# A Nanobody Against a Bacterial DUF6916 Protein

A lone glutamate sat on a strand of our target, its charged side chain surrounded by largely hydrophobic neighbours. That target was a bacterial DUF6916 domain-containing protein, possibly just one domain of it, and the binder was a nanobody. Every structure and every shift in binding here came from prediction, not from experiment.

The target sequence: MLEGLTAAQFSSRIGESFVLRLDGGEPPELELVLSEVAEGPVDPRPPEARRAPFSLLFRGPASPALPQRIYKLRHRELGELEIFLVPIRRDAQGLVYEAIFG

The starting nanobody: EVQLVESGGGVVQPGGSLRLSCAASGFIFSNYVMSWVRQAPGKGPEWVSYIYNILNFTRYADSVKGRFTISRDNSKNTLYLQMNSLRPEDTALYYCAKPEFPFDVTDEDLSSQGTLVTVSS

Predicted starting complex, target first:
């Protein structure tokens, strides 16, 4: 569950790998690298009752491209995370995916 | 079967406003990022905006930023586009889409009927 995670916990992990498995896919696993963490400027909310919204960017290879979906990612220290990823950009280094947390 | 039905288009003078609606069925609407795309006569298609299924996170093409507002009502399975300060270059057939890749416009994103917006003086 992701309810207790904050932007700060991900900020210390920029550059680290998050791996997902593609059942029946090629390759069978895909590495995504956390490249950016940004906090949203969201108000209004109860002062301490809720996690501040934030977004993550992950960099992945140019192929395969992952459609928008919830993916199970594995990180060495954070363990397994179910993250809704949305591909938002393609560039010379591959694809960029965005995840929004609130 | 995914079905997306757009409405609300029409003829309007420059500076005017229109509100487009998209009725969605055949999938769990609240699970998906949804988008608007458009295609002007004789031109290639253009991504306009998308909205996340949570937190009302939105993204806009630079050409419409500040003038258009995308919104959704998950209880009604409906996507909206409020278009203000319309310009002649906004003239296009507008499509609602459930994109696999919001950064790209595919033939599937243009498979519905669309709704025509004409901005002319």
């Amino acid at each position: 569950m992701l309810e207790g995670l904050t932007a700060a916990q991900f900020s210390s992990r920029i550059g680290e790998s998050f791996v997902l498995r593609l059942d029946g896919g090629e390759p069978p696993e895909l590495e995504l690298v956390l490249s950016e963490v940004a906090e949203g400027p969201v108000d209004p909310r109860p002062p301490e009752a809720r996690r501040a919204p934030f977004s993550l960017l992950f960099r992945g290879p140019a192929s395969p491209a992952l459609p928008q979906r919830i993916y199970k990612l594995r990180h060495r220290e954070l363990g397994e995370l179910e993250i809704f990823l949305v591909p938002i950009r393609r560039d010379a280094q591959g694809l960029v995916y965005e995840a929004i947390f609130g | 079967e995914v079905q997306l039905v757009e409405s609300g288009g029409g003829v309007v003078q420059p500076g005017g406003s229109l509100r487009l609606s998209c009725a969605a069925s055949g999938f769990i609407f609240s699970n998906y990022v949804m988008s608007w795309v458009r295609q002007a006569p004789g031109k290639g298609p253009e991504w306009v905006s998308y909205i996340y299924n949570i937190l009302n996170f939105t993204r806009y093409a630079d050409s419409v930023k500040g003038r258009f507002t995308i919104s959704r009502d998950n209880s009604k399975n409906t996507l909206y586009l409020q278009m203000n300060s319309l310009r002649p270059e906004d003239t296009a057939l507008y499509y609602c889409a459930k994109p696999e890749f919001p950064f790209d416009v595919t033939d599937e994103d243009l498979s519905s009927q669309g709704t025509l917006v004409t901005v002319s003086s």

At the outset, the binder's first recognition loop, CDR1, lay against target Gln68, Phe84 and Val86. Its CDR2 region met that glutamate, Glu98, along with target Ile100, while CDR3 reached across to target Pro87 and Ile88. Each trial was compared with the best design so far, which we'll call the reference.

## The CDR2 tip and the contacts around target Gln68

In trial 1, the Leu55Phe, Phe57Val and Phe101Trp mutations seemed to hurt predicted binding. The new ring at 55 reached more of the target, but Val57 traded target Pro53 for Val42, and binder Ile54 lost target Ile100. Trp101 kept much the same neighbours. Extra contact did not pay here, though no single mutation could be blamed.

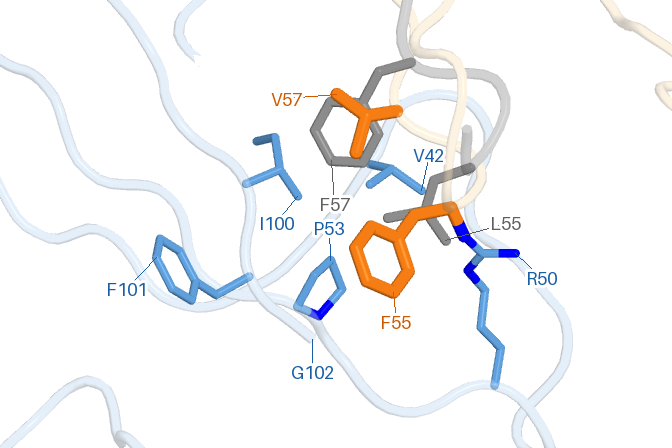
Leu55Phe and Phe57Val, with old side chains gray and new ones orange, near target Val42, Pro53 and Ile100 in blue. These views use one predicted model apiece and draw its polar contacts as dashes; some don't hold up in repeat predictions, and the text doesn't count them.

For Val33Ile and Glu100Asp, in trial 2, the computed result was essentially unaltered binding, so the reference stayed. Both positions hydrogen-bonded to target Gln68 through their backbones, before and after. Such bonds can survive a conservative side-chain swap, which probably explained the tolerance.

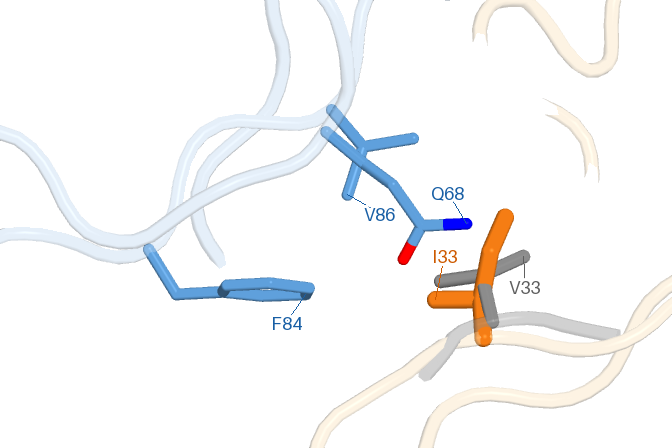
Val33Ile beside target Gln68, Phe84 and Val86.

Trial 3 set Ile54Phe and Phe57Pro against the reference, and predicted binding was superior. Phe54 kept target Ile100 and added target Phe101, while Pro57 held Ile100 but gave up Pro53. Perhaps the larger ring at 54 covered this hydrophobic patch better. Both mutations were carried forward.

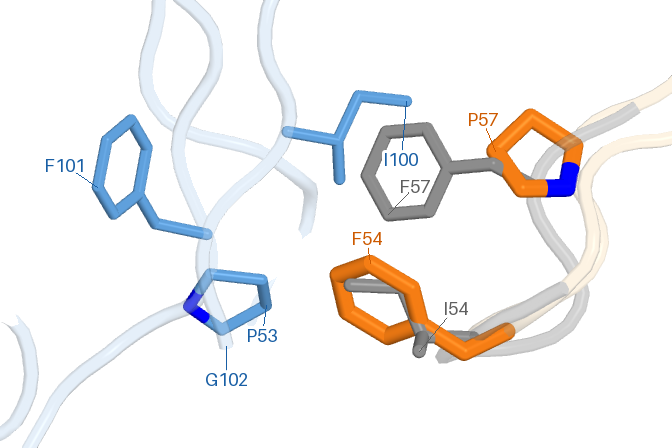
Ile54Phe and Phe57Pro near target Pro53, Ile100 and Phe101.

## CDR3, CDR2 and the strands beneath them

In trial 4, Pro57Phe, Phe103Gly and Asp107Pro appeared to boost modelled binding, and all were kept. Phe57 regained target Pro53. Removing the ring at 103 gave up a broad contact with target Pro87 through Arg90 and Leu95, but the pose shifted and binder Phe101 took over that surface. Binder Tyr50 also gained a hydrogen bond to target Glu98. Position 107 made no lasting contact either way.

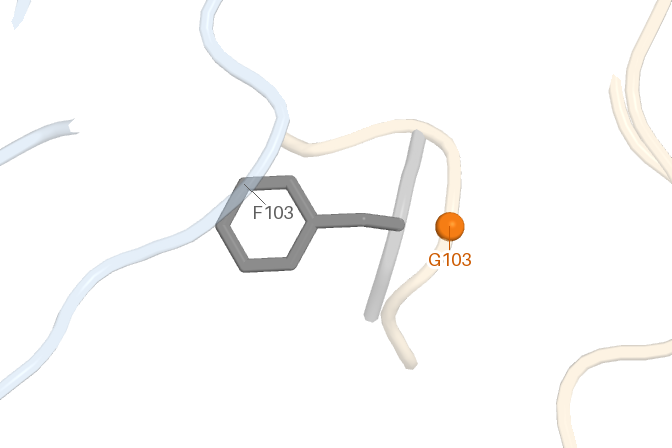
Phe103Gly, with the old binder laid onto the new pose and no target residue near enough to draw.

The reversions Phe54Ile and Pro107Asp, in trial 5, seemed to lower predicted affinity. Phe54 had rested on target Phe84 and Ile100, whereas isoleucine only grazed Ile100. Since position 107 remained off the interface, the lost ring was the likelier cause, although an effect on loop shape was possible.

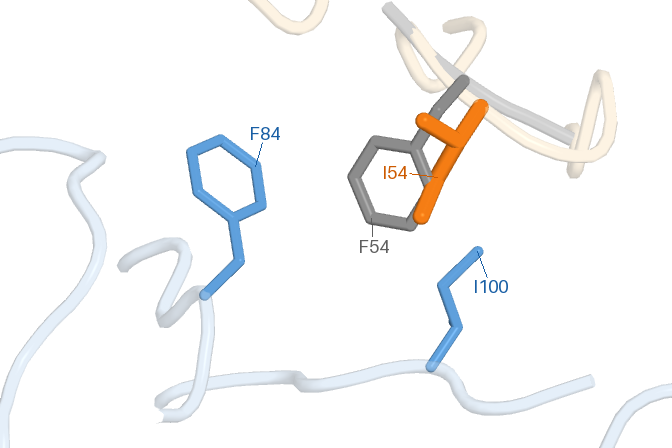
Phe54Ile beside target Phe84 and Ile100.

For Tyr50Lys and Phe101Glu, trial 6 computed far weaker binding. No reliable pose emerged, so we can reason only from what was removed: Tyr50's hydrogen bond to target Glu98, and a ring covering target Pro87 through Arg90 and Leu95. A carboxylate would plausibly be a poor substitute for that nonpolar packing, even near arginines.

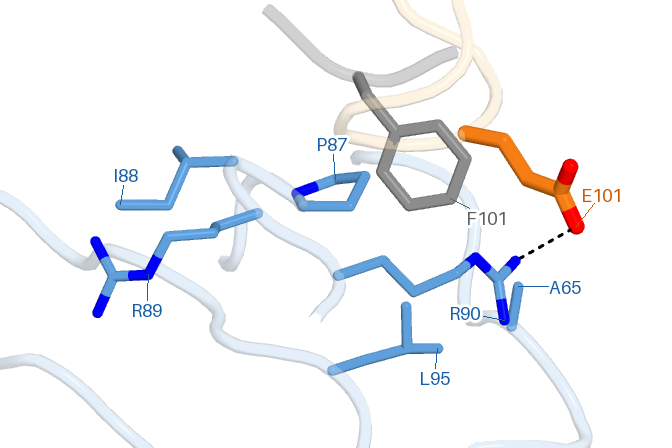
Phe101Glu with target Pro87, Ile88, Arg89, Arg90 and Leu95.

When trial 7 compared Pro102Ala and Gly103Val with the reference, modelled binding was stronger, and this became the new reference. Ala102 made backbone-to-backbone hydrogen bonds with target Pro87 and Ile88, and binder Val103 and Asp104 also bonded to the Ile88 backbone. Proline has no amide hydrogen to donate, and valine favors an extended chain more than glycine does. Together, the mutations probably let CDR3 pair with the target strand.

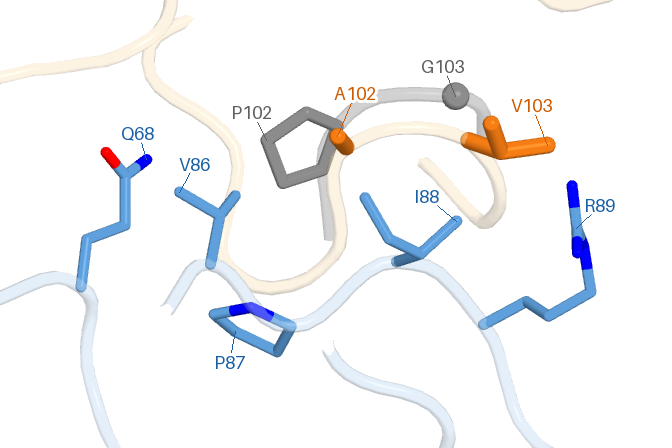
Pro102Ala and Gly103Val along target Val86, Pro87, Ile88 and Arg89.

## Around target Phe84, Glu98 and Ile100

By trial 8's prediction, Tyr50Met and Phe57Tyr appeared to compromise binding. Methionine lost both the hydrogen bond to target Glu98 and the packing against target Ile88. Tyr57 made its own bond to Glu98, apparently without making up the difference.

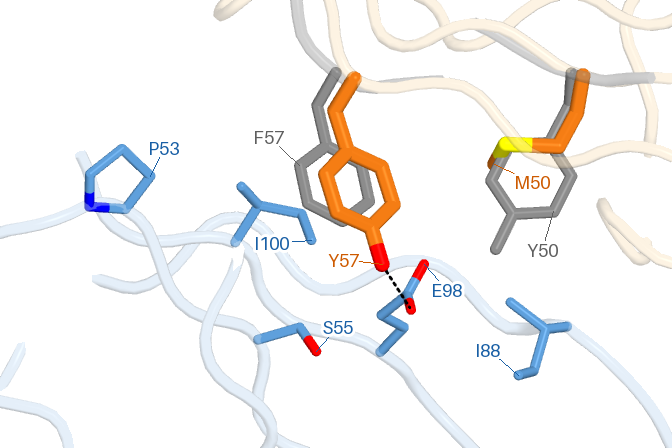
Tyr50Met and Phe57Tyr near target Ser55, Ile88, Glu98 and Ile100.

In trial 9, Phe54Tyr and Ala102Pro seemed to hurt predicted binding badly. Tyr54 preserved the ring's contacts and added a hydrogen bond to the backbone of target Ile100. Pro102, however, erased that position's backbone bonds to target Pro87 and Ile88, making it the stronger suspect.

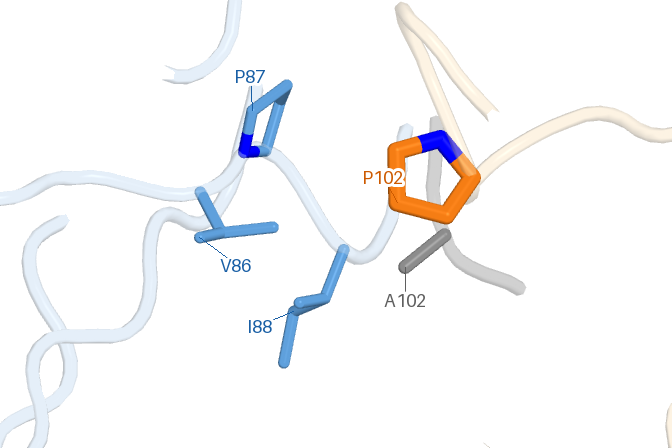
Ala102Pro against target Val86, Pro87 and Ile88.

The computation for trial 10, with Asn31Tyr, Phe54Leu and Phe57His, gave much weaker binding. Position 31 hardly met the target in either form. Leu54 lost hold of target Phe84 and Ile100, and His57 kept Ile100 but left target Ser55. As with isoleucine earlier, an aliphatic side chain at 54 seemed unable to replace the ring.

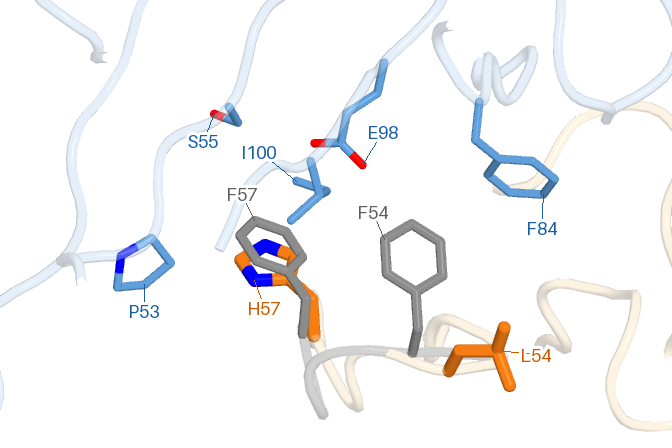
Phe54Leu and Phe57His near target Ser55, Phe84 and Ile100.

Trial 11 set Tyr52Phe, Arg59Tyr and Glu100Met against the reference, and predicted binding was indistinguishable, so none was kept. Target Glu98 lost its hydrogen bond from position 52 and exchanged the Arg59 salt bridge for a hydrogen bond from Tyr59. Yet Phe52 retained all its packing, and Met100 settled against target Ala65, Leu66 and Pro67. Gains and losses may have cancelled.

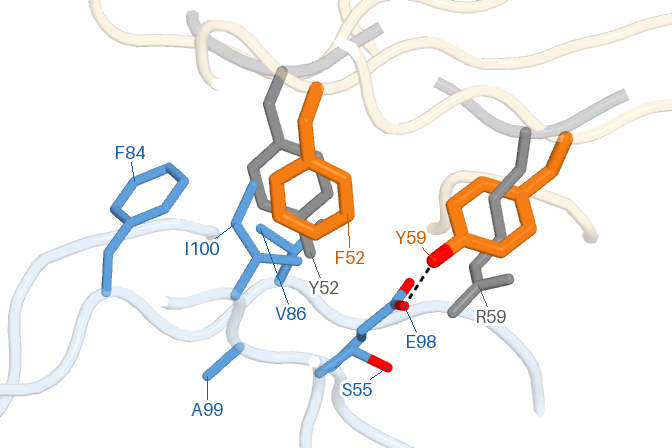
Tyr52Phe and Arg59Tyr around target Phe84, Val86, Glu98 and Ile100.

In trial 12, Asn31His and Leu55Pro appeared to weaken modelled binding. Position 31 again stayed peripheral. Leu55 had covered the target's last three residues, Ile100, Phe101 and Gly102, but proline only brushed Ile100, which binder Phe54 also lost. Proline may have both shortened the loop's reach and bent it.

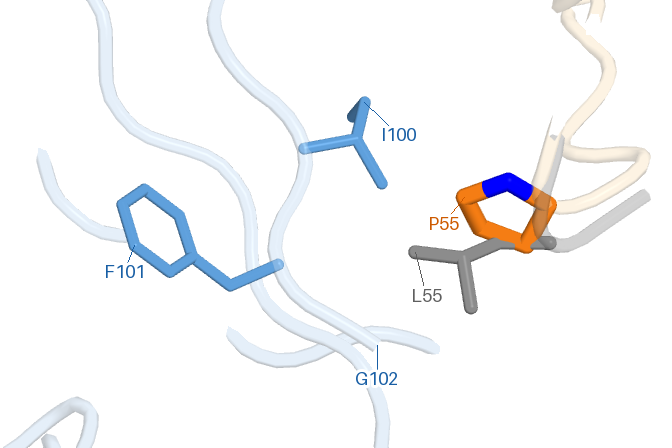
Leu55Pro beside target Ile100, Phe101 and Gly102.

## Along target Pro87 and Ile88

Val33Ala, Ala102Pro and Val103Gly, in trial 13, seemed to do great harm to predicted binding. Ala33 kept its backbone bond to target Gln68 but no longer reached Val86. Binder positions 102, 103 and 104 all lost their backbone bonds to target Ile88, and that undoing of the strand pairing was probably the main cost.

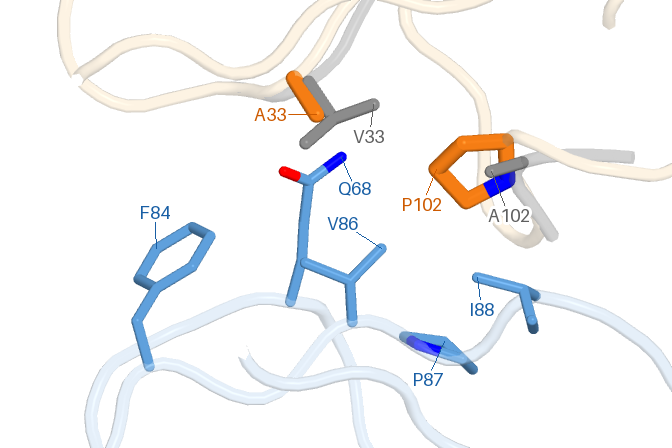
Val33Ala and Ala102Pro with target Gln68, Val86, Pro87 and Ile88.

Computed for Phe57His, Arg59Tyr and Phe101His in trial 14 was a steep drop in binding. The smaller, more polar His101 touched only target Pro87, giving up Ile88, Arg89 and Leu95. Meanwhile, binder positions 57 and 59 both left target Ser55, and the salt bridge to Glu98 became a hydrogen bond. Any of these could have contributed.

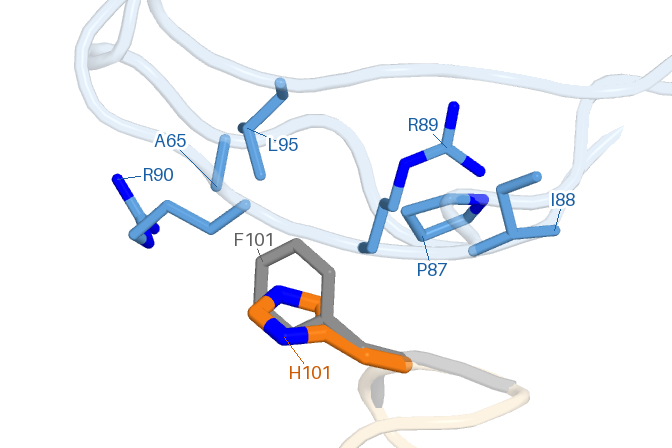
Phe101His near target Pro87, Ile88, Arg89 and Leu95.

## The centre of the site and its flanks

Trial 15 weighed Tyr52Ile and Val103Tyr against the reference, and modelled binding was far inferior. Tyr52 had spanned target Phe84, Val86, Glu98 and Ile100, whereas isoleucine reached only Ile100. Tyr103 kept its backbone pairing and even bonded to target Glu98, so suspicion fell on the missing central ring.

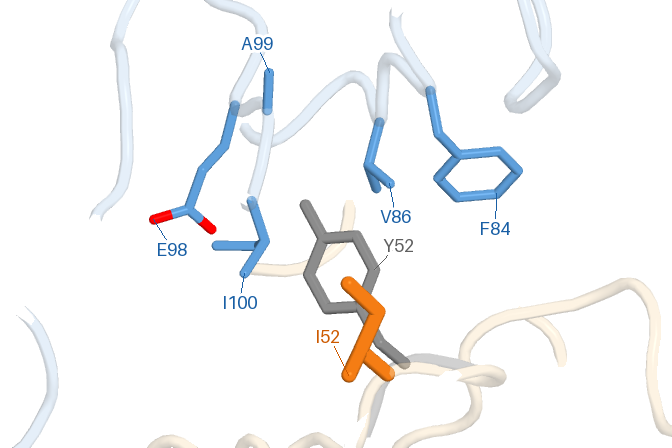
Tyr52Ile among target Phe84, Val86, Glu98 and Ile100.

According to trial 16's prediction, Tyr50Lys and Tyr52Trp appeared to compromise binding severely. Lys50 formed a salt bridge with target Glu98 but abandoned Ile88. Trp52 lost target Phe84, Val86 and the hydrogen bond to Glu98. A complementary charge and a bigger ring apparently could not replace the fit of the two tyrosines.

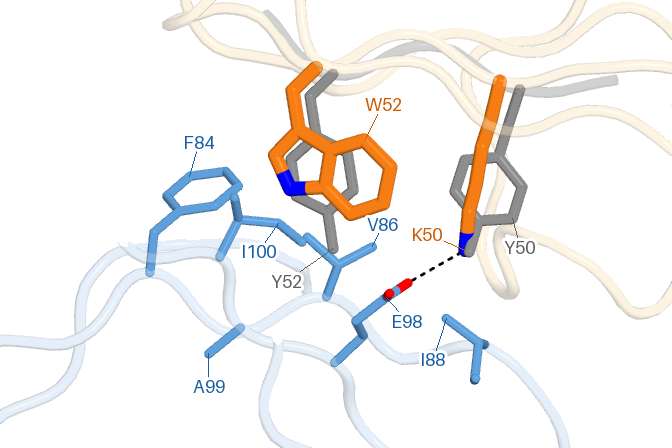
Tyr50Lys and Tyr52Trp near target Phe84, Val86, Ile88 and Glu98.

The Leu55Asn and Phe57Tyr mutations of trial 17 seemed to reduce predicted affinity. Polar Asn55 only skimmed the end of the target chain that leucine had covered, and Tyr57 lost target Ser55, this time without bonding to Glu98. That fitted a preference for nonpolar side chains around target Ile100.

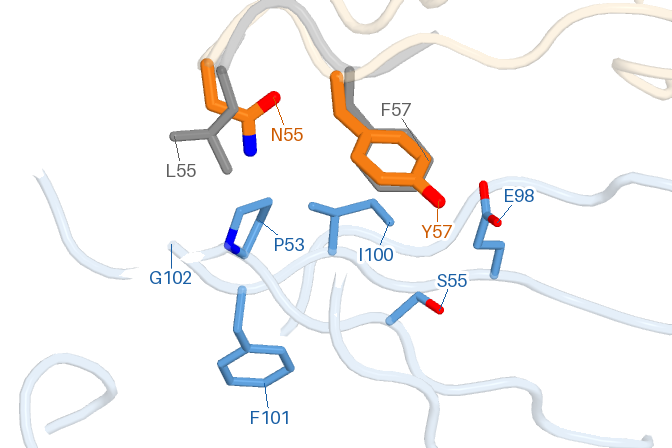
Leu55Asn and Phe57Tyr near target Ser55, Ile100, Phe101 and Gly102.

For Tyr52Lys, Asn53Met and Phe101His, in trial 18, computed binding was far weaker. There was no trustworthy pose, so new contacts could not explain it. Asn53 had scarcely touched the target, but Tyr52 and Phe101 were broadly packed binder rings, and replacing both with polar groups was plausibly costly.

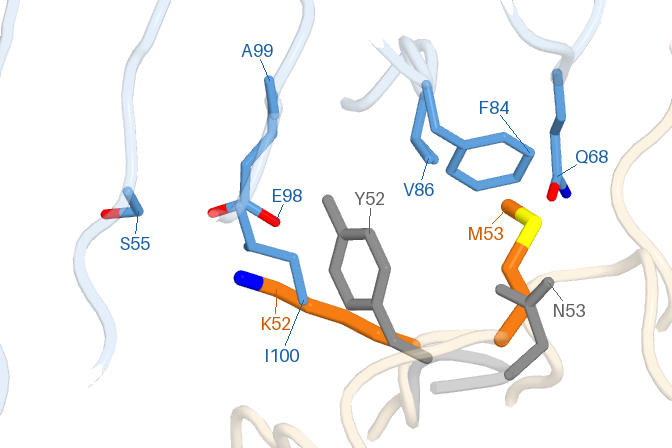
Tyr52Lys and Asn53Met, laid onto the earlier design's pose, near target Phe84, Val86, Glu98 and Ile100.

Trial 19 placed Phe57Pro and Ala102Pro beside the reference, and predicted binding was much poorer. Pro57 kept target Ile100 but lost Ser55, while Pro102 rested on target Val86 without the backbone bonds to Pro87 and Ile88. Both prolines had belonged to an earlier reference, but that was before the pose shifted and CDR3 paired with the strand.

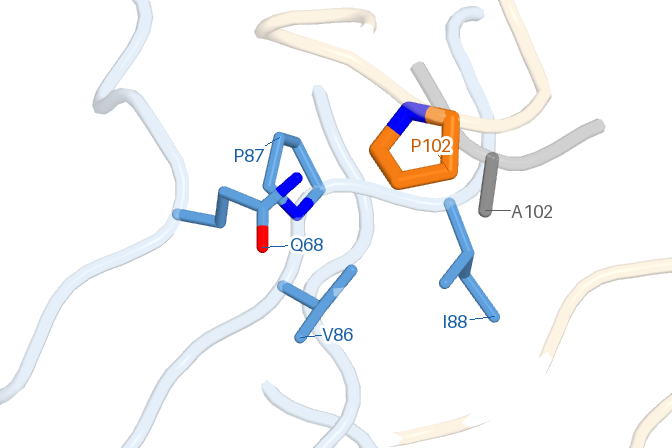
Ala102Pro near target Gln68, Val86, Pro87 and Ile88.

## The whole interface

The best design overall came from trial 7, and its predicted binding was far better than the start's. It carried Ile54Phe, Pro102Ala, Phe103Val and Asp107Pro, with Phe57 restored along the way.

The final sequence: EVQLVESGGGVVQPGGSLRLSCAASGFIFSNYVMSWVRQAPGKGPEWVSYIYNFLNFTRYADSVKGRFTISRDNSKNTLYLQMNSLRPEDTALYYCAKPEFAVDVTPEDLSSQGTLVTVSS

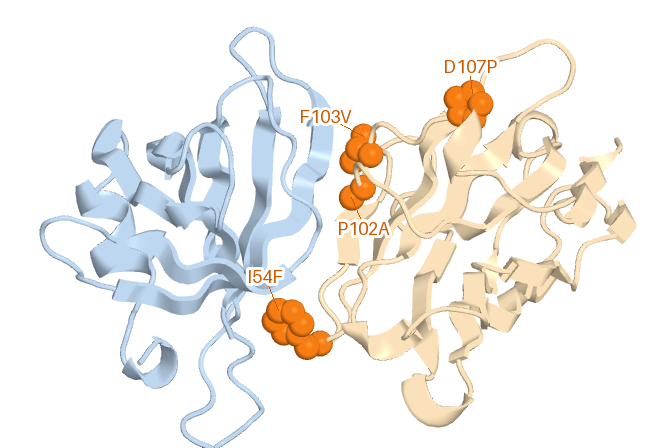
The final complex, with the target pale blue, the binder pale orange and side chains that differ from the start as orange spheres.

So what did this target want? The predictions favored a CDR3 whose backbone at 102 to 104 paired with the strand at target Ile88, using alanine at 102 and valine at 103, while binder Phe101 covered target Pro87, Arg89 and Leu95. They also favored a hydrophobic cover over target Phe84, Val86 and Ile100, built from a tyrosine-sized ring at binder 52, phenylalanines at 54 and 57, and leucine at 55. Binder Tyr50, Tyr52 and Arg59 supplied polar partners for target Glu98, with some apparent latitude at 52 and 59, and the backbones of binder Val33 and Pro99 held target Gln68.

Because mutations always came in groups, these preferences remained inferences. Still, the predictions argued against proline at binder 102 or 55, aliphatic replacements at 52 or 54, giving up Tyr50, and charged or small polar side chains where rings had packed against the target.